Designing a nanobody against a Bacteroidota RNA-directed DNA polymerase

The surface this nanobody covers, on an RNA-directed DNA polymerase from Bacteroidota, combines a helix bearing exposed hydrophobic side chains with neighbouring strands and a turn rich in acidic residues.

Target sequence: MIAIVVAARNLSDACKKVVRNKGSAGIDGMATRELKTFIDAHRSKVVHQLISKNYRSQAIKGVEIPKSNGKTRLLGVPTVVDRWFQQAVSQQLVIHFELDFESESYGFRPRKNLQLAVLKSQGYINDGYQDLIERDLKSFFDEVQHYKLLQLIYNKVKCRTTLWLIRKWLRAPIVKNGRFCKRRKGLPQGSPLSPLLSNIMLDQLDKHLKSRGFRFIRYADDFSIYAKSKAAARAIGNEVYLFLKDKLDLPINPSKEWYPQTFYIQGVGL

Starting nanobody: DVQLVESGGGLVQPGGSLRLSCAASESIAGTMFMAWYRQGPGEQRELVAVITSSGHTSYADSVKGRFTISRDNAKNMVYLLMSNLRPEDTAVYYCNRLNRDPWGQGTQVTVSS

Co-folded model of the target and the binder:
Amino acid sequence: MIAIVVAARNLSDACKKVVRNKGSAGIDGMATRELKTFIDAHRSKVVHQLISKNYRSQAIKGVEIPKSNGKTRLLGVPTVVDRWFQQAVSQQLVIHFELDFESESYGFRPRKNLQLAVLKSQGYINDGYQDLIERDLKSFFDEVQHYKLLQLIYNKVKCRTTLWLIRKWLRAPIVKNGRFCKRRKGLPQGSPLSPLLSNIMLDQLDKHLKSRGFRFIRYADDFSIYAKSKAAARAIGNEVYLFLKDKLDLPINPSKEWYPQTFYIQGVGL
Amino acid sequence: DVQLVESGGGLVQPGGSLRLSCAASESIAGTMFMAWYRQGPGEQRELVAVITSSGHTSYADSVKGRFTISRDNAKNMVYLLMSNLRPEDTAVYYCNRLNRDPWGQGTQVTVSS
Repeated sequence: MIAIVVAARNLSDACKKVVRNKGSAGIDGMATRELKTFIDAHRSKVVHQLISKNYRSQAIKGVEIPKSNGKTRLLGVPTVVDRWFQQAVSQQLVIHFELDFESESYGFRPRKNLQLAVLKSQGYINDGYQDLIERDLKSFFDEVQHYKLLQLIYNKVKCRTTLWLIRKWLRAPIVKNGRFCKRRKGLPQGSPLSPLLSNIMLDQLDKHLKSRGFRFIRYADDFSIYAKSKAAARAIGNEVYLFLKDKLDLPINPSKEWYPQTFYIQGVGL
Repeated sequence: DVQLVESGGGLVQPGGSLRLSCAASESIAGTMFMAWYRQGPGEQRELVAVITSSGHTSYADSVKGRFTISRDNAKNMVYLLMSNLRPEDTAVYYCNRLNRDPWGQGTQVTVSS
């Protein structure tokens, strides 16, 4: 896998994507507009470092983004060079996973979008599945167990160098207010690789729900499950709670919000 | 039952801006989808924007880049920031939990020609 990751076309496509997305600079201060110049001067050297496992990923720049409730969300901004290689890895890694992802997952996928998820939800409700369990996994990105994620990747991709890179990016420290903070778990929100890695991890939930014959949709860390009775929805909610807690090792609060809401459609066509 | 009250509509010149608000009578924190719809004169109600509980968004092609949906789960509020308004945006705007009863009365937006 590493040979195709560093192939000239894949690296060029990754550069274009990083520049188009225009994210802010990481800890080294390099802007996305400078990436092409860096590649022109240093490509052979950094590619050699990457293949020989001598590449040094840098720390992630922590940026706090205000929320409406007075709390903050921590955005993790890798250097532009790290984003370039992460994008290059993502482009090749997705090929191994996309066909295996369940069709009910609509987030961070080619030719899938939130509008299609909305249409699917409406279809389930129109078919009489009107008792819903709906949740977001707000802490999911902070709580992902790295060793579990790396096992899922290894099961599909046997490239040691690629796994070594992914491990380095997963473990990269975050710099916040001048302090280096270790990261023992979680995915940095702001890394080009994190969307795919989140779907790899949460596809385990999708496969469980599919194997049980449940009607569901997922969009990234948001999901809804559709049942024909309050009793069925309550049972599904309890099963999903235990799955997330015991199989995915997510710290889940057992609150009333895991119990169903009944939805009734009238006035369809207004 | 969740009651939804839309506000912030009015008359605005082309190219102008408005911010619509939607107040929900109950918590929306556990509701995956919140959406804005609009209905023009003699038209069917159409989906304009949707936002998930985590803040993922999607927009109709006709409003992309001009409209921004947001939600404040703690305040049970949904917002639609409309900029660069066009006469075609003239409609009654409704907030809803993804085409579910009940509907609010809506708020009228009129963009003068």

Residues are numbered sequentially along each chain, without an antibody numbering scheme. At the start, the binder's first recognition loop, CDR1, lies across the helix and strands, CDR2 reaches from target Leu114 to target Asp221 and Asp222, and CDR3 extends toward the target's C-terminal end. Every structure and every effect on binding described here comes from computation, and none is measured.

1. Q: What happens with F33N in CDR1 and V50P in CDR2? A: The mutant ranks far worse than the starting design, which remains the running best. Binder Phe33 and Val50 both rest against target Leu114 and Val118, and Phe33 also reaches Ile217. No reliable pose emerges for the mutant. Lost hydrophobic surface and a strand distorted by proline are both plausible causes.

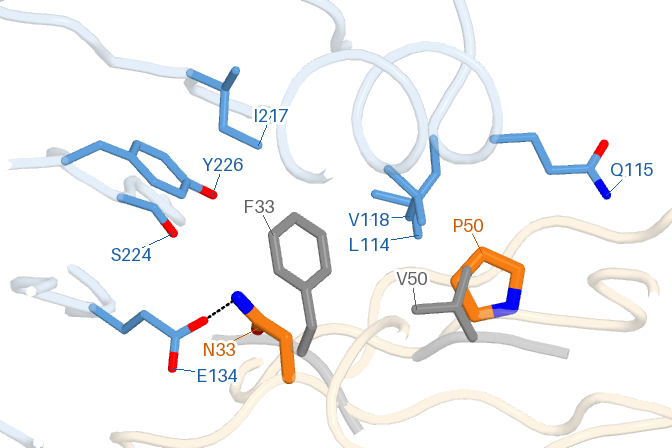
F33N and V50P near target Leu114, Val118 and Ile217, with old side chains gray, new ones orange and target residues blue. Throughout, dashed lines are the polar contacts of just the one model drawn; the text counts only contacts that most of the models share.

2. Q: How about S54D in CDR2 with L98T in CDR3? A: This pair ranks worse. Binder Ser54 hydrogen-bonds to target Asp221 and Asp222, whereas aspartate brings negative charge close to both and to Asp136. Binder Thr98 keeps leucine's contact with target Val118 and adds a bond to Ser121, but the pose shifts and binder Thr52 leaves target Asp222. Repulsion is a likely contributor.

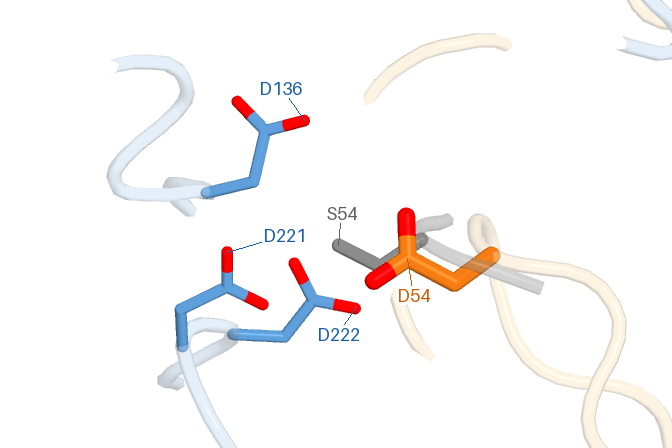
S54D beside target Asp136, Asp221 and Asp222.

3. Q: What do F33W and, in CDR3, N99P do together? A: The mutant ranks better and becomes the running best. Binder Trp33 keeps target Val118 and Ile217, trading Leu114 for Ala117 and Ser121. Binder Asn99 only grazes the target, while proline settles against its Val118 and Gln122. Fuller coverage of the helix may explain the gain, though neither change can be credited alone.

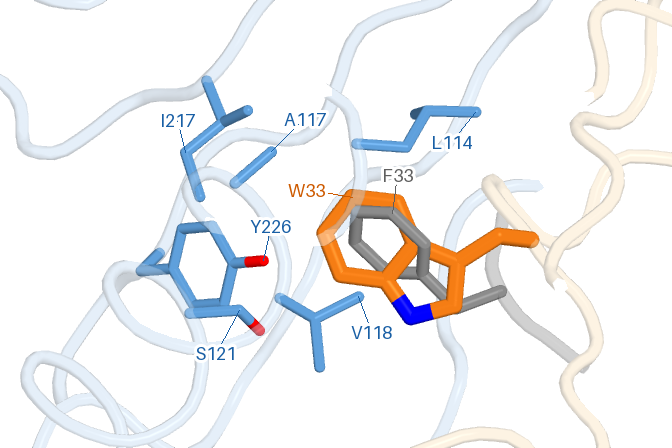
F33W among target Leu114, Ala117, Val118, Ser121 and Ile217.

4. Q: Does S58D, alone in CDR2, make a difference? A: The ranking hardly moves, and the change is not kept. Both residues lie against target Leu114. Serine's hydrogen bond to target Gln115 gives way to one from aspartate to the Leu114 backbone, apparently an even exchange.

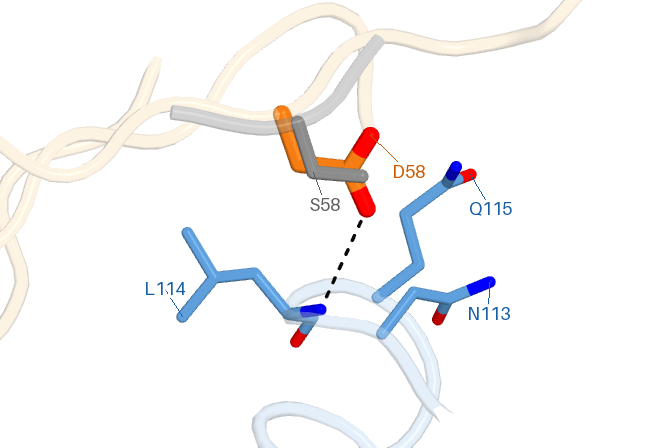
S58D beside target Asn113, Leu114 and Gln115.

5. Q: Suppose each loop takes one change, W33V, T52L and R100E? A: The result ranks far worse, with no trustworthy pose to inspect. In the running best, binder Trp33 covers the helix, Thr52 hydrogen-bonds to target Asp222, and binder Arg100 makes little contact. Valine is much smaller than tryptophan and leucine lacks a hydroxyl, so two anchors may be lost at once.

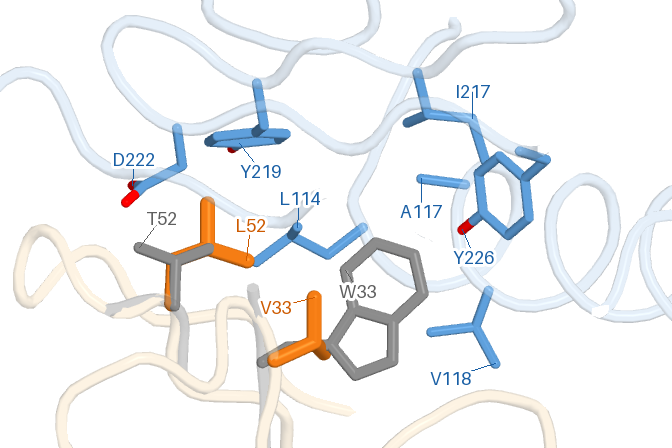
W33V and T52L laid onto the earlier design's pose, near target Leu114, Val118 and Asp222.

6. Q: Where do G30A in CDR1 and R100K lead? A: They lead to a design that ranks worse. Both positions go from marginal to definite contact: binder Ala30 meets target Glu257, and binder Lys100 meets target Phe263 and Ile265 and bonds to the Tyr264 backbone. However, binder Met32 loses its backbone hydrogen bond to target Glu134, which may outweigh those gains.

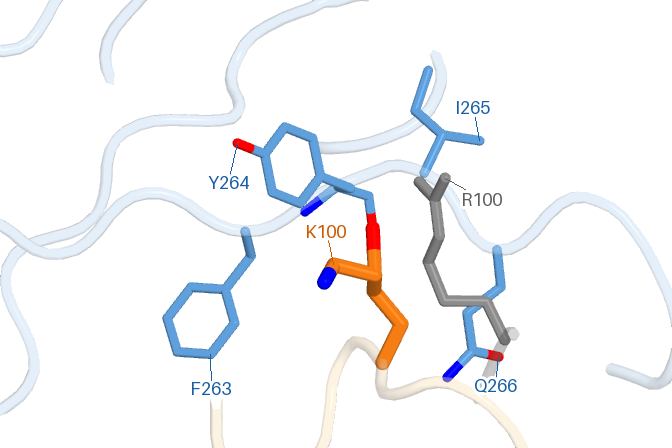
R100K near target Phe263, Tyr264 and Ile265, with the old binder laid onto the new pose.

7. Q: What if W33F and P99N restore the starting residues, with D101K added in CDR3? A: This mutant ranks worse. Binder Phe33 still covers the helix, and Lys101 reaches target Gln266 where aspartate makes scant contact. Binder Asn99, though, gives up proline's fit against target Val118 and Gln122, and binder Ser53 loses its bond to target Asp136. Losing proline may matter, but the three effects cannot be separated.

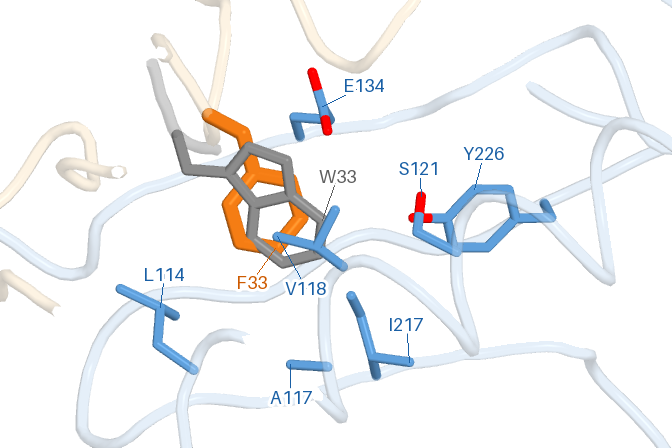
W33F near target Leu114, Ala117, Val118 and Ile217.

8. Q: How does the trio S54Y, S58Q and P99T fare? A: It ranks far worse and cannot be placed on the target with confidence. The changes replace binder Ser54, bonded to target Asp221 and Asp222, along with binder Ser58 and Pro99 on the helix. Tyrosine may be too bulky among the aspartates, but without a pose that is conjecture.

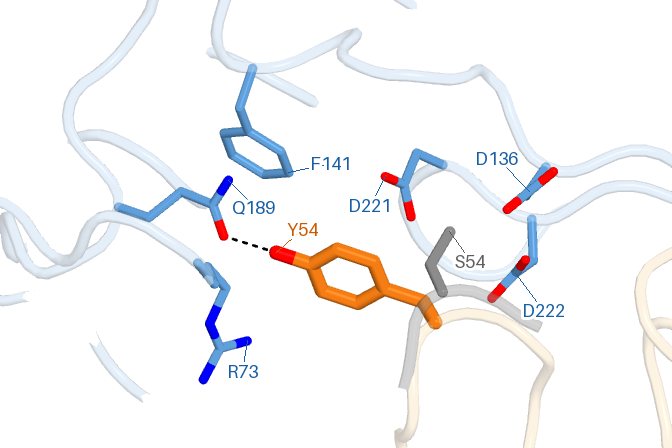
S54Y near target Arg73, Asp136, Asp221 and Asp222.

9. Q: What comes of S58D when G30Y and H56Y accompany it? A: The combination ranks better, and all three changes enter the running best. In CDR2, Tyr56 keeps histidine's contacts with target Tyr219, Ala220 and Asp221 and adds Phe108. Binder Asp58 bonds to the backbone of target Leu114, while binder Tyr30, like glycine, only brushes the surface. Since S58D alone is neutral, the added aromatic contact is an attractive but unproven explanation.

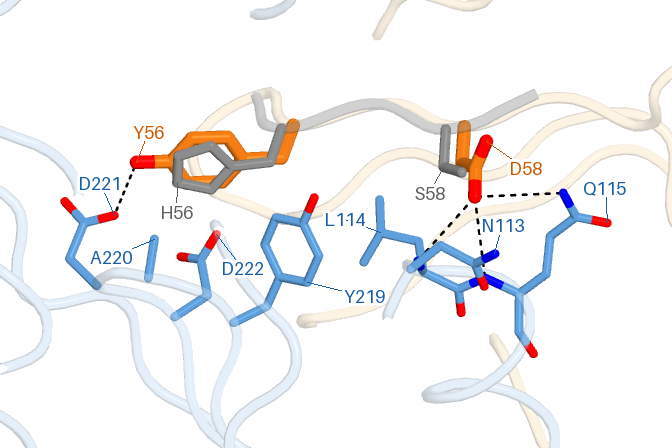
H56Y and S58D with target Leu114, Gln115, Tyr219, Ala220 and Asp221.

10. Q: And W33F by itself, on this background? A: It ranks better and is carried forward. Both rings touch target Leu114, Ala117 and Val118, with phenylalanine reaching Ser121 in place of Ile217. Neighbouring binder Met32 gains target Arg218 and Tyr219, so the smaller ring may let it settle more closely. This also hints that proline drives the gain in mutant 3, although the backgrounds differ.

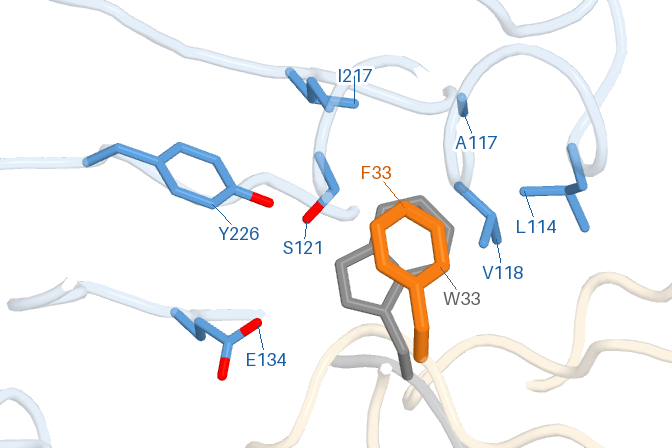
W33F among target Leu114, Ala117, Val118, Ser121 and Ile217.

11. Q: What is the effect of two tryptophans, S54W and D58W? A: The design ranks far worse. Binder Trp54 spreads over target Lys67, Lys138 and the aspartates, bonding to Asp221 but losing serine's side-chain bond to Asp222. Binder Trp58 drops the bond to the target Leu114 backbone, and binder Tyr59 loses its own to target Gln115. Extra contact seems a poor substitute for these hydrogen bonds.

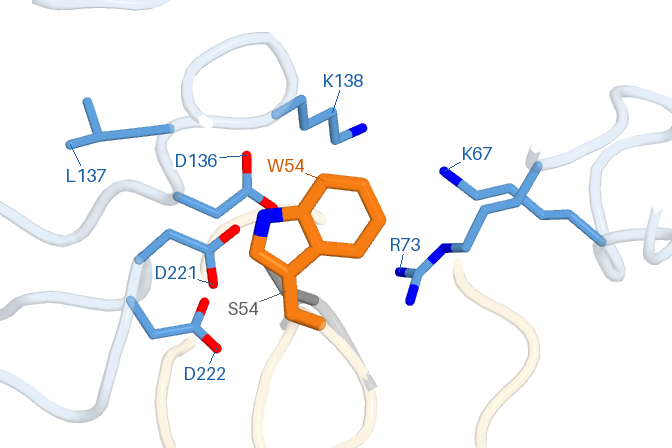
S54W with target Lys67, Asp136, Lys138, Asp221 and Asp222.

12. Q: How does the single change F33S compare? A: It ranks far worse than the running best. Phenylalanine covers target Leu114, Ala117, Val118 and Ser121, whereas serine merely skims target Glu134. Binder Met32 and Thr52 also lose some contact, and new hydrogen bonds elsewhere do not compensate. Because the change stands alone, it is the clearest sign that the helix needs hydrophobic cover from this position.

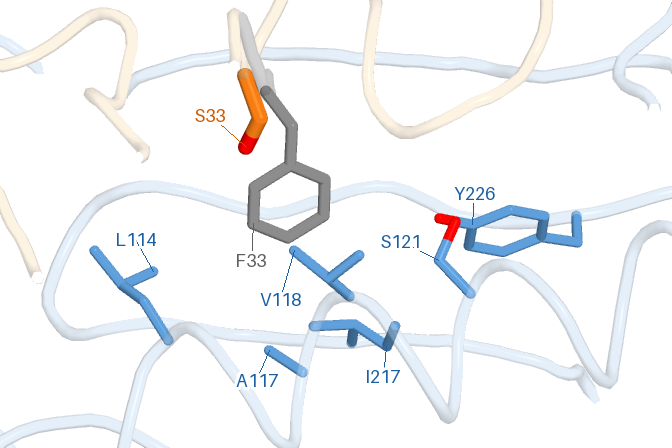
F33S facing target Leu114, Ala117, Val118 and Ser121.

13. Q: What about S53D and S54N in CDR2, together with L98R? A: Together they rank far worse. Binder Ser53 hydrogen-bonds to target Asp222, while aspartate sets a like charge beside it and Asp136. Binder Asn54 moves its side-chain bond from target Asp222 to Asp221. Binder Arg98 leaves target Val118 for a bond to Ser121 and a salt bridge with Glu134. Repulsion and lost hydrophobic contact could both outweigh that bridge.

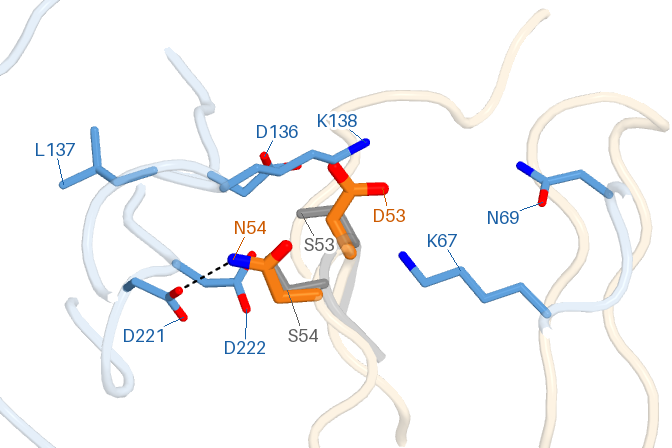
S53D and S54N near target Asp136, Asp221 and Asp222.

14. Q: Do Y30F and, in CDR2, G55A move the ranking? A: The mutant ranks about level, so the running best stands. Either ring at binder position 30 leans on target Arg135, suggesting that the hydroxyl is dispensable. Binder position 55 has no lasting contact as glycine or alanine.

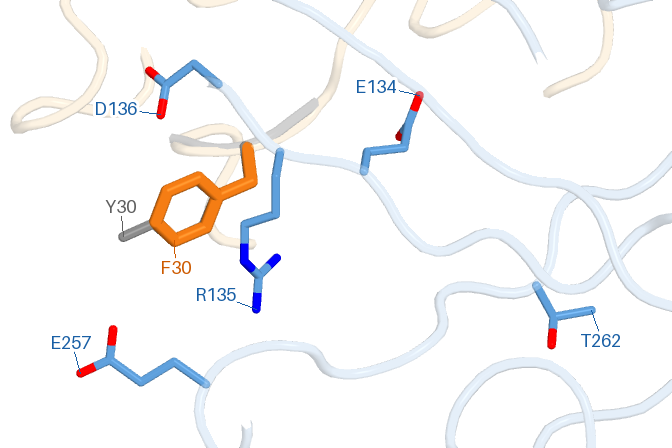
Y30F beside target Glu134, Arg135 and Glu257.

15. Q: What follows from F33L with Y56H? A: The rank is much the same, and neither change is kept. Binder Leu33 holds target Leu114 and Val118 but misses Ala117 and Ser121. Binder His56 keeps the bond to target Asp221 but misses Phe108. The contacts do not explain why these losses cost so little, which cautions against crediting Tyr56 alone for mutant 9.

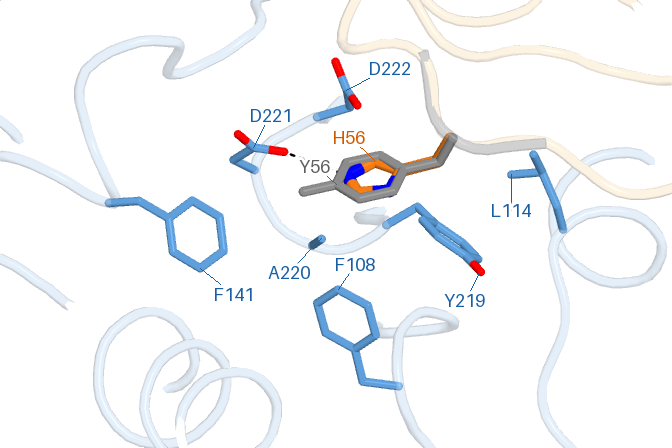
Y56H near target Phe108, Tyr219, Ala220 and Asp221.

16. Q: How do two leucines, M32L in CDR1 and D58L, perform? A: This mutant ranks far worse. Binder Met32 lies against target Arg218, Tyr219, Asp222, Phe223 and Ser224. Leucine retains only Asp222 of these, plus the backbone bond to target Glu134. Binder Leu58 cannot bond to the target Leu114 backbone, and binder Tyr59 loses its bond to target Gln115. Branched leucine probably lacks methionine's reach, though either site could be responsible.

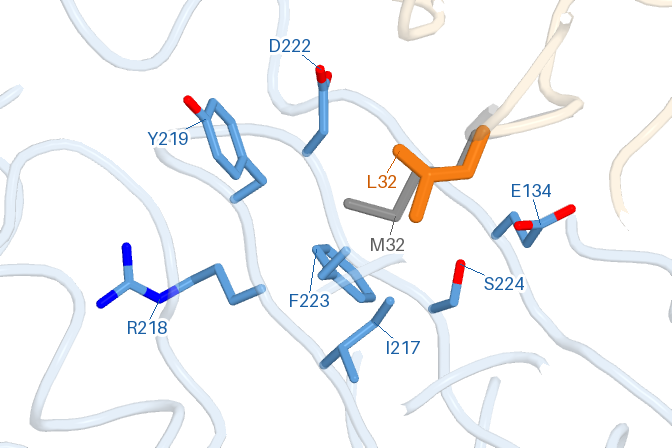
M32L with target Glu134, Arg218, Tyr219, Asp222, Phe223 and Ser224.

17. Q: What happens when S54D comes with T31N in CDR1 and Y59Q in CDR2? A: The design ranks worse. Binder Asn31 turns a faint contact with target Glu134 into a hydrogen bond, and binder Gln59 preserves the backbone bond to target Gln115. Binder Asp54 forms salt bridges with target Lys67 and Arg73, but loses serine's side-chain bond to Asp222 and sits near Asp136 and Asp221. Binder Tyr56 also loses its bond to target Asp221. The acidic neighbours may count for more than the basic ones.

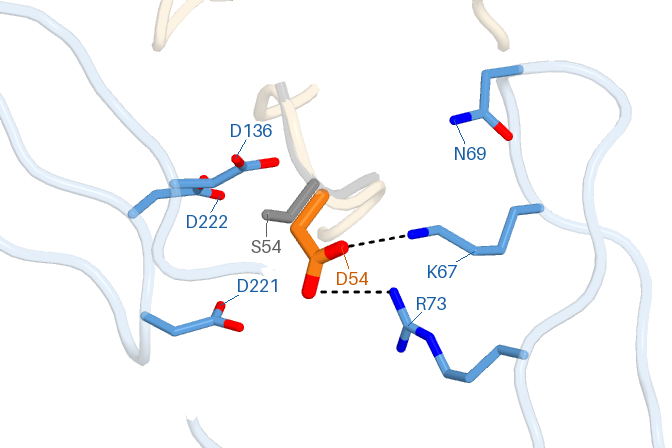
S54D among target Lys67, Arg73, Asp136, Asp221 and Asp222.

The overall best is mutant 10, which differs from the start by G30Y, H56Y, S58D and N99P. It ranks far better than the starting design, and its interface is predicted with confidence.

Final sequence: DVQLVESGGGLVQPGGSLRLSCAASESIAYTMFMAWYRQGPGEQRELVAVITSSGYTDYADSVKGRFTISRDNAKNMVYLLMSNLRPEDTAVYYCNRLPRDPWGQGTQVTVSS

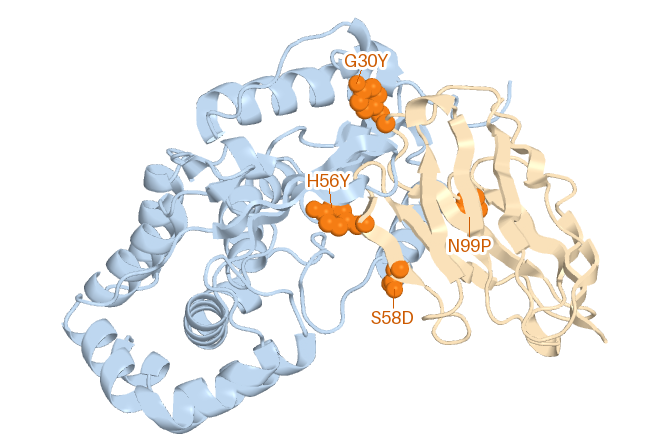
The whole final complex, with the target pale blue, the binder pale orange and side chains that differ from the start as orange spheres.

So what does this target want from a binder? On the helix around target Leu114 and Val118, the predictions favor hydrophobic cover, supplied by binder Phe33, Val50 and Leu98. At position 33, phenylalanine outranks tryptophan in a direct comparison, leucine appears tolerable, and serine is very costly. Against the strands, they favor keeping the long, flexible binder Met32.

At the acidic patch, the predictions favor small hydroxyl side chains: binder Thr52, Ser53 and Ser54 all hydrogen-bond to target Asp222. Binder position 56 suits a ring that can bond to target Asp221, and binder position 58 a small polar residue that bonds near target Leu114. Binder Tyr30 and Pro99 arrive in favored combinations, but their own contributions are unresolved.

The changes to avoid, by these predictions, are small polar residues at binder position 33, negative charge at 53 or 54, and bulk at 54 or 58, though most of that evidence comes from combined changes. A new salt bridge or a wider contact does not rescue any mutant here that disturbs these central interactions.